Client: A phenylalanine sits on a helix at this binding site, with a glutamate and a lysine close by. The target is a winged helix-turn-helix domain-containing protein from an unclassified Sphingorhabdus.

Target sequence: MNRLERSVTIHEQTVILTAKEFDLTEMFFKNTDRTLSRHYIMQTIWRTTATLATRTLDMHISRVRAKLDLRSENGFRISTVFGYGYRLELRSKP

Starting nanobody: QVQLQESGGGLVQAGGSLRLSCAASGSISDDIYVGWYRQAPGKQREFVAISFARIKAYAGSVKGRFTISRDNAKNTVYLQMNSLEPEDTAVYYCNVSRDRRDYWGQGTQVTVSA

Consultant: That is the target's Phe29, flanked by Glu26 and Lys30. Numbering is sequential along each chain, without an antibody scheme. Every structure and binding effect here is computed, and none is measured. Each round makes swaps in the reference, the best binder so far.

Client: Does Ser97Arg, in CDR3, do anything to binding?

Consultant: Yes, it greatly weakens predicted binding. Serine rests against the target's Lys30, whereas the arginine variant has no reliable placement. A long, positive side chain probably suits that lysine poorly.

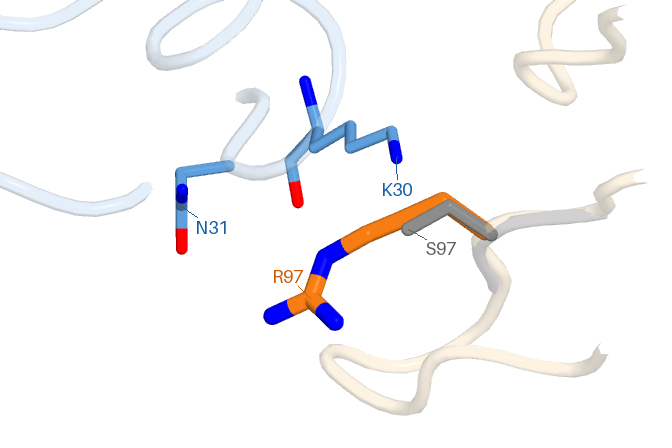
Ser97Arg is overlaid on the earlier pose near target Lys30 and Asn31, with the old side chain gray, the new one orange and target residues blue. The close-ups each come from a single predicted structure, whose polar contacts are dashed; the text counts only contacts that most of the models share.

Client: Evaluate Ile50Trp/Lys56His/Ser97Gln: better, worse or equivalent?

Consultant: A worse binder, as modelled. In CDR2, Trp50 adds target Thr25 and Glu26 to isoleucine's contacts, and His56 keeps the backbone hydrogen bond to target Thr9. Gln97 still touches the target's Lys30, but binder Asn95 loses its hydrogen bond to that lysine and Asp102 its packing. No single swap can be blamed.

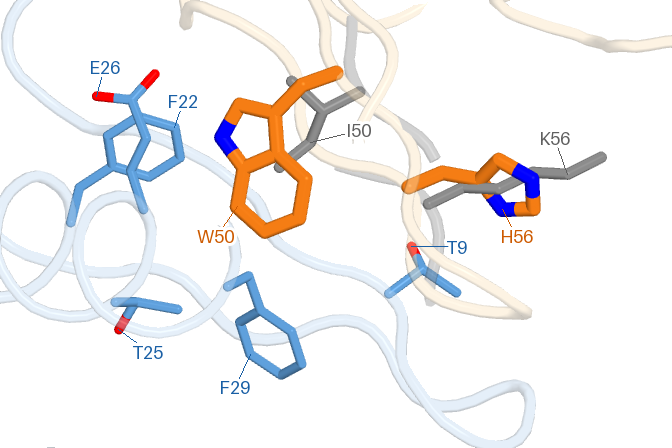
Ile50Trp and Lys56His are shown with target Thr9, Phe22, Thr25, Glu26 and Phe29.

Client: After Tyr33Gly/Ile50Val/Ser97Arg, does binding go down?

Consultant: Yes, the prediction drops sharply, with no trustworthy pose. Glycine removes a CDR1 ring that touches target Glu26, Phe29 and Lys30, and valine shortens a hydrophobic contact. Arg97 alone has the same effect, though, so their cost is unknown.

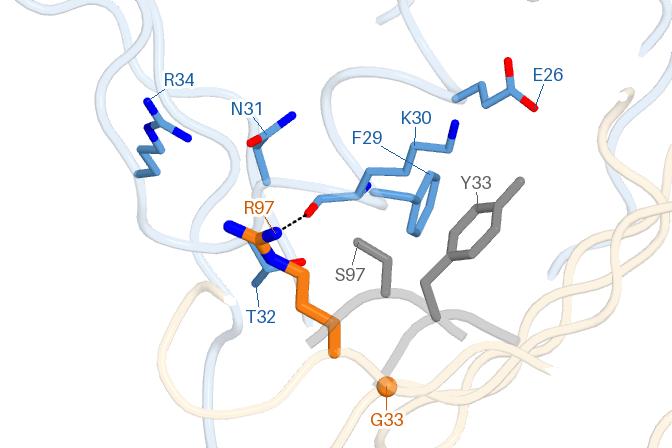
Ser97Arg and Tyr33Gly are shown near target Glu26, Phe29 and Lys30.

Client: Ser97Thr: good idea or bad?

Consultant: Neither, really. Predicted binding holds steady. Threonine, also small and polar, keeps the contact with target Lys30, although binder Tyr33 stops packing against target Glu26. The reference keeps serine.

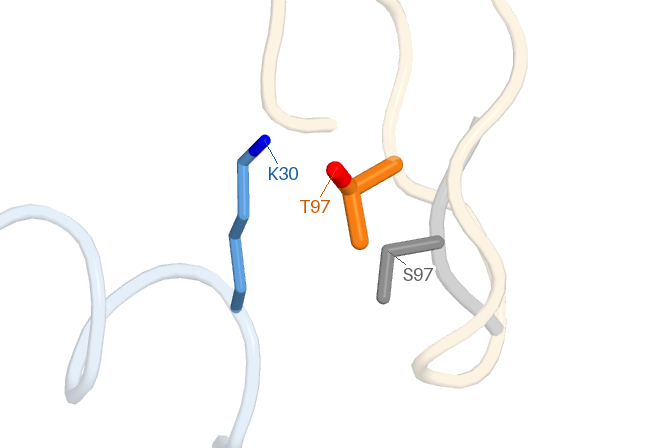
Ser97Thr is shown beside target Lys30.

Client: Does Ile32Thr/Ser97Tyr/Asp99Gly strengthen binding?

Consultant: No, it is expected to weaken. Binder positions 32 and 99 make no lasting contact before or after. Tyr97 touches target Lys30, but binder Asn95 and Asp102 lose the same contacts as in the Gln97 variant. Crowding is plausible, though the other swaps may contribute.

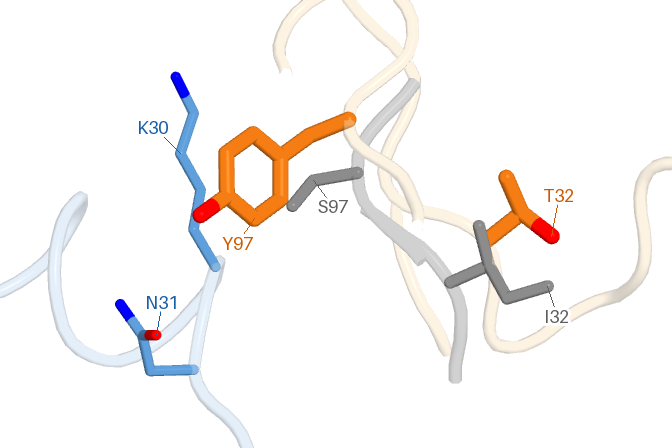
Ser97Tyr and Ile32Thr are shown with target Lys30 and Asn31.

Client: Tag Ile50Asp/Ser97Leu/Arg100Leu: better, worse or tie.

Consultant: Far worse in prediction, with no dependable pose. Aspartate puts charge where isoleucine meets target Phe22 and Phe29, and Leu97 adds bulk by target Lys30. Either might outweigh removing Arg100's positive charge beside target Arg34.

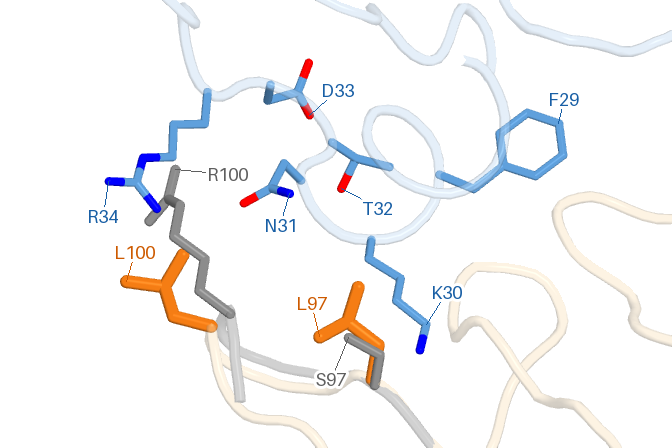
Arg100Leu and Ser97Leu are overlaid on the earlier pose near target Lys30 and Arg34.

Client: Does Phe52Trp change binding at all?

Consultant: Yes, it weakens computed binding. This CDR2 phenylalanine lies against target Phe29, Thr32, Leu88 and Leu90. Tryptophan keeps them and adds target Phe76, so the contacts don't explain the loss.

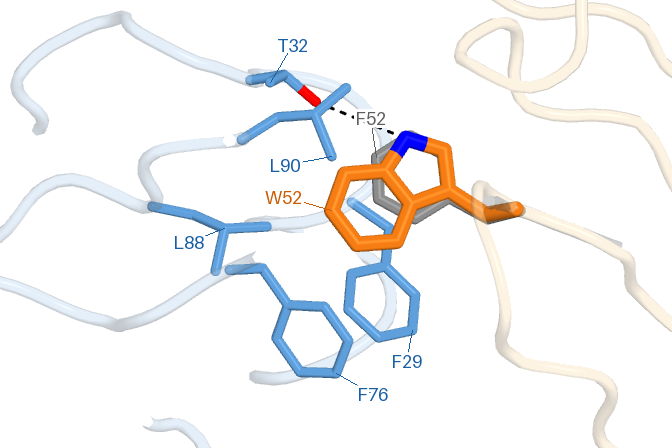
Phe52Trp is shown with target Phe29, Thr32, Phe76, Leu88 and Leu90.

Client: Is Phe52Ser better, worse or equivalent?

Consultant: Worse, by prediction. Serine only grazes target Phe29 and Thr32, and binder Ile50 also leaves that phenylalanine. A small polar group probably covers this hydrophobic patch poorly.

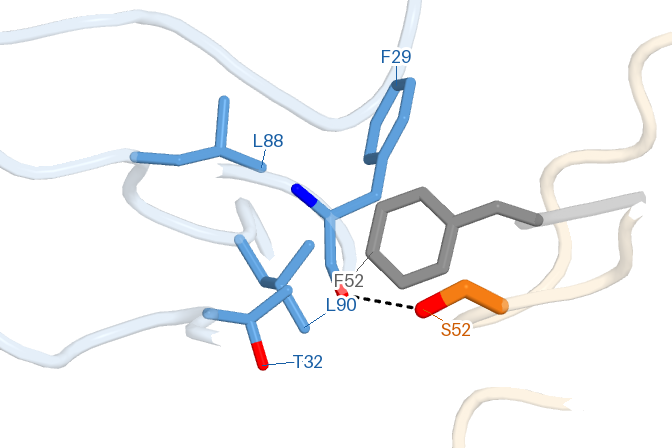
Phe52Ser is shown with target Phe29, Thr32, Leu88 and Leu90.

Client: Does binding fall with Asp31Thr/Ile55Pro/Ala57Asp?

Consultant: Yes, steeply in the model, which cannot place the binder with confidence. Binder Asp31 has little contact to lose, but Ile55 packs against target Ile10, Phe29 and Phe76, and Ala57 against Val8. Proline could distort CDR2's pairing with the target strand, and aspartate could bury a charge; the effects aren't separated.

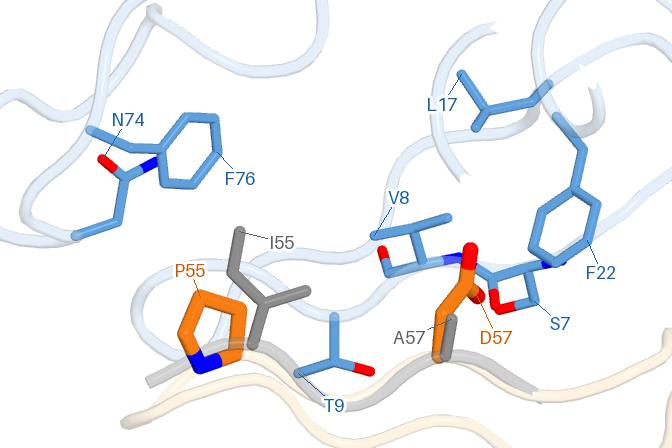
Ile55Pro and Ala57Asp are overlaid on the earlier pose near target Val8, Thr9 and Phe76.

Client: Is Ile55Met a good idea?

Consultant: It makes little predicted difference. Methionine keeps target Ile10 and Phe29 and trades Phe76 for Val8, so another hydrophobic chain seems acceptable. Isoleucine stays.

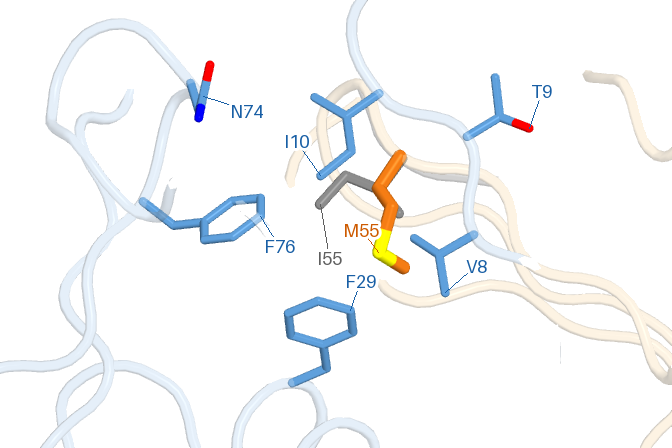
Ile55Met is shown with target Val8, Ile10, Phe29 and Phe76.

Client: Does Phe52Val strengthen binding?

Consultant: Yes, predicted binding strengthens, and this becomes the reference. Valine keeps only target Phe29, and the binder shifts. Its Phe47, Ala53 and Ala57 gain target Val8, Leu90 and Ile10 respectively, while some contacts elsewhere go, including Ile50's with target Phe22. A compact hydrophobic group may allow a better seating while supplying packing that serine cannot.

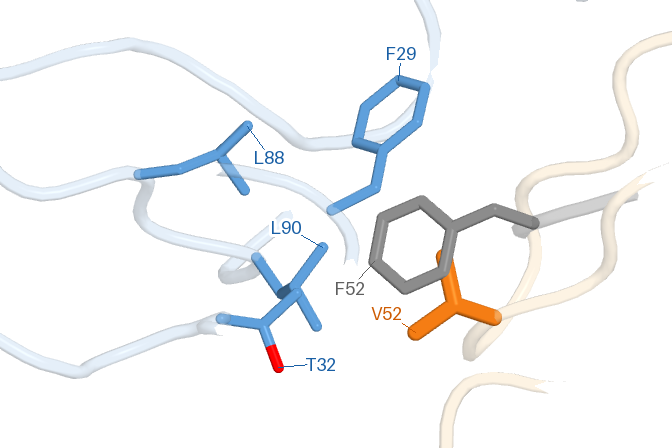
Phe52Val is shown with target Phe29, Thr32, Leu88 and Leu90.

Client: How would you tag Asp31Glu?

Consultant: A predicted tie. Aspartate brushes target Thr32, and the longer glutamate also brushes Leu90. This CDR1 position looks peripheral, and the swap is dropped.

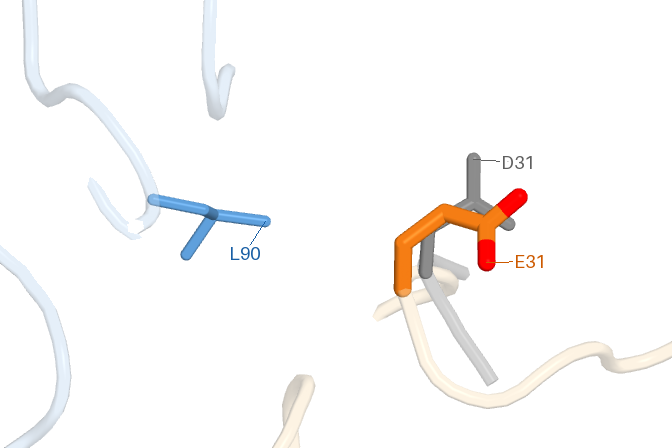
Asp31Glu is shown near target Leu90.

Client: Does Ile50Phe/Ala57Leu/Arg100Tyr affect binding?

Consultant: Yes, it strengthens modelled binding, and all three enter the reference. Phe50 reaches target Phe29, where isoleucine now has no stable contact. Leu57 adds target Val8 to Ile10. Tyr100 packs against target Arg34, replacing an arginine that only skims the surface; aromatic rings often suit arginine neighbours. This round cannot apportion the credit.

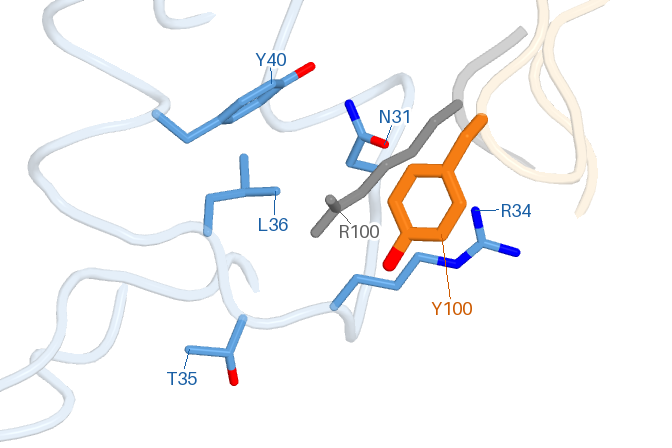
Arg100Tyr is shown with target Asn31, Arg34, Thr35, Leu36 and Tyr40.

Client: Phe50Val: better, worse or equivalent?

Consultant: A worse binder, computationally. Valine loses the contact with target Phe29, which suggests that this pose needs the ring's reach.

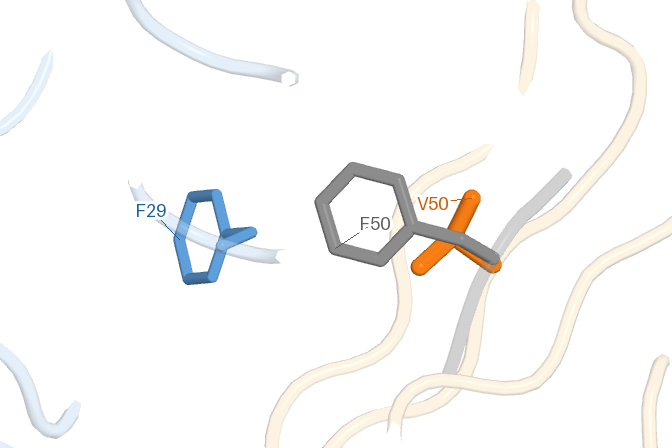
Phe50Val is shown beside target Phe29.

Client: After Phe50Ile/Val52Phe/Leu57Ile, does binding go down?

Consultant: Yes, predicted binding falls. Phe52 regains its broad hydrophobic contacts, but the pose moves. Ile50 exchanges target Phe29 for Phe22, and Ile57 leaves target Val8 and Ile10. Binder Tyr58 and Gly60 lose backbone hydrogen bonds to target Thr9 and Ser7, and binder Asp99 loses its salt bridge to target Arg34. Together those losses may outweigh the extra packing.

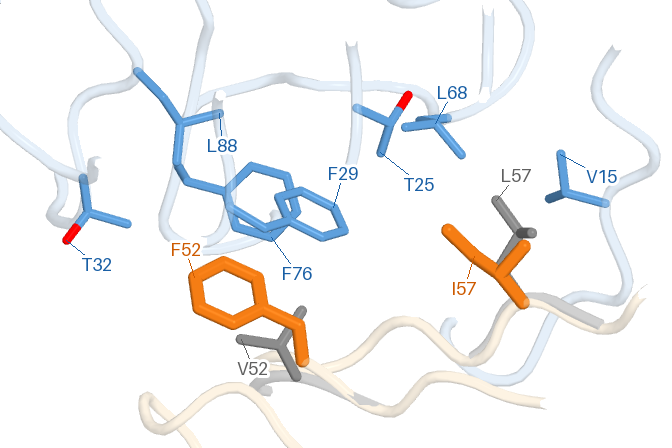
Leu57Ile and Val52Phe are shown near target Thr25, Phe29 and Phe76, with the old binder overlaid on the new pose.

Client: Val52Gly: good idea or bad?

Consultant: Predicted binding drops severely, and no convincing pose remains. Glycine removes the side chain touching target Phe29 and may loosen CDR2. Shrinking this position evidently has a limit.

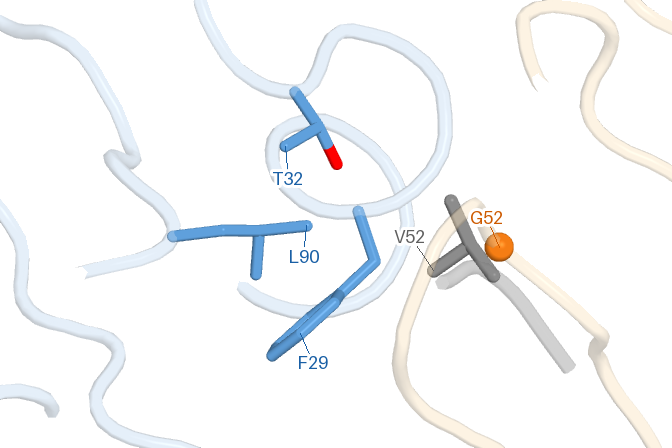
Val52Gly is shown with target Phe29, Thr32 and Leu90.

Client: Does Leu57Ala strengthen binding?

Consultant: Yes, in the prediction, and it is kept. Alanine gives up target Val8 but holds Ile10. Binder Ile55 now packs against target His11, and binder Lys56 forms a backbone hydrogen bond with it. The smaller side chain probably lets the strands pair further along, so the earlier triple swap likely gains despite its leucine.

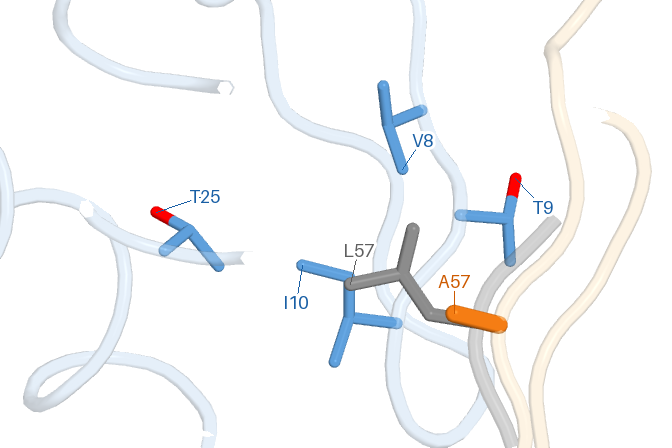
Leu57Ala is shown with target Val8, Thr9, Ile10 and Thr25.

Client: Which design is best overall?

Consultant: This one, carrying Ile50Phe/Phe52Val/Arg100Tyr. Its modelled interface is confident, and its predicted binding is far better than the start's.

Final sequence: QVQLQESGGGLVQAGGSLRLSCAASGSISDDIYVGWYRQAPGKQREFVAFSVARIKAYAGSVKGRFTISRDNAKNTVYLQMNSLEPEDTAVYYCNVSRDYRDYWGQGTQVTVSA

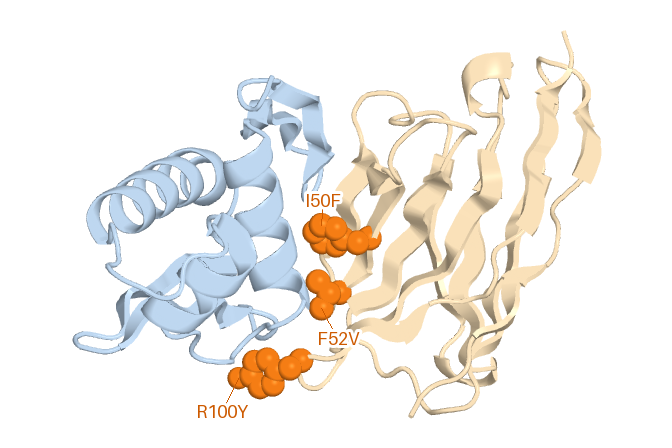
The final complex shows the target in pale blue, the binder in pale orange and the side chains that differ from the start as orange spheres.

Client: What does this target want from a binder?

Consultant: The predictions favor surrounding the target's Phe29 with hydrophobic side chains: the binder's Tyr33, a ring at 50, compact valine at 52, and isoleucine at 55, where methionine is tolerated in the starting pose. They favor alanine at 57, with binder Lys56, Tyr58 and Gly60 pairing through their backbones with target His11, Thr9 and Ser7.

On the polar side, binder Tyr37 hydrogen-bonds to target Glu26. Target Lys30 takes Asn95, Asp102 and a small polar residue at 97. Target Arg34 takes Asp99 and Tyr100, though that tyrosine is never tested alone.

The predictions argue against arginine at 97, valine at 50, leucine at 57, and glycine, serine or large rings at 52. Proline or new negative charge in CDR2 is suspect, but only from combined swaps.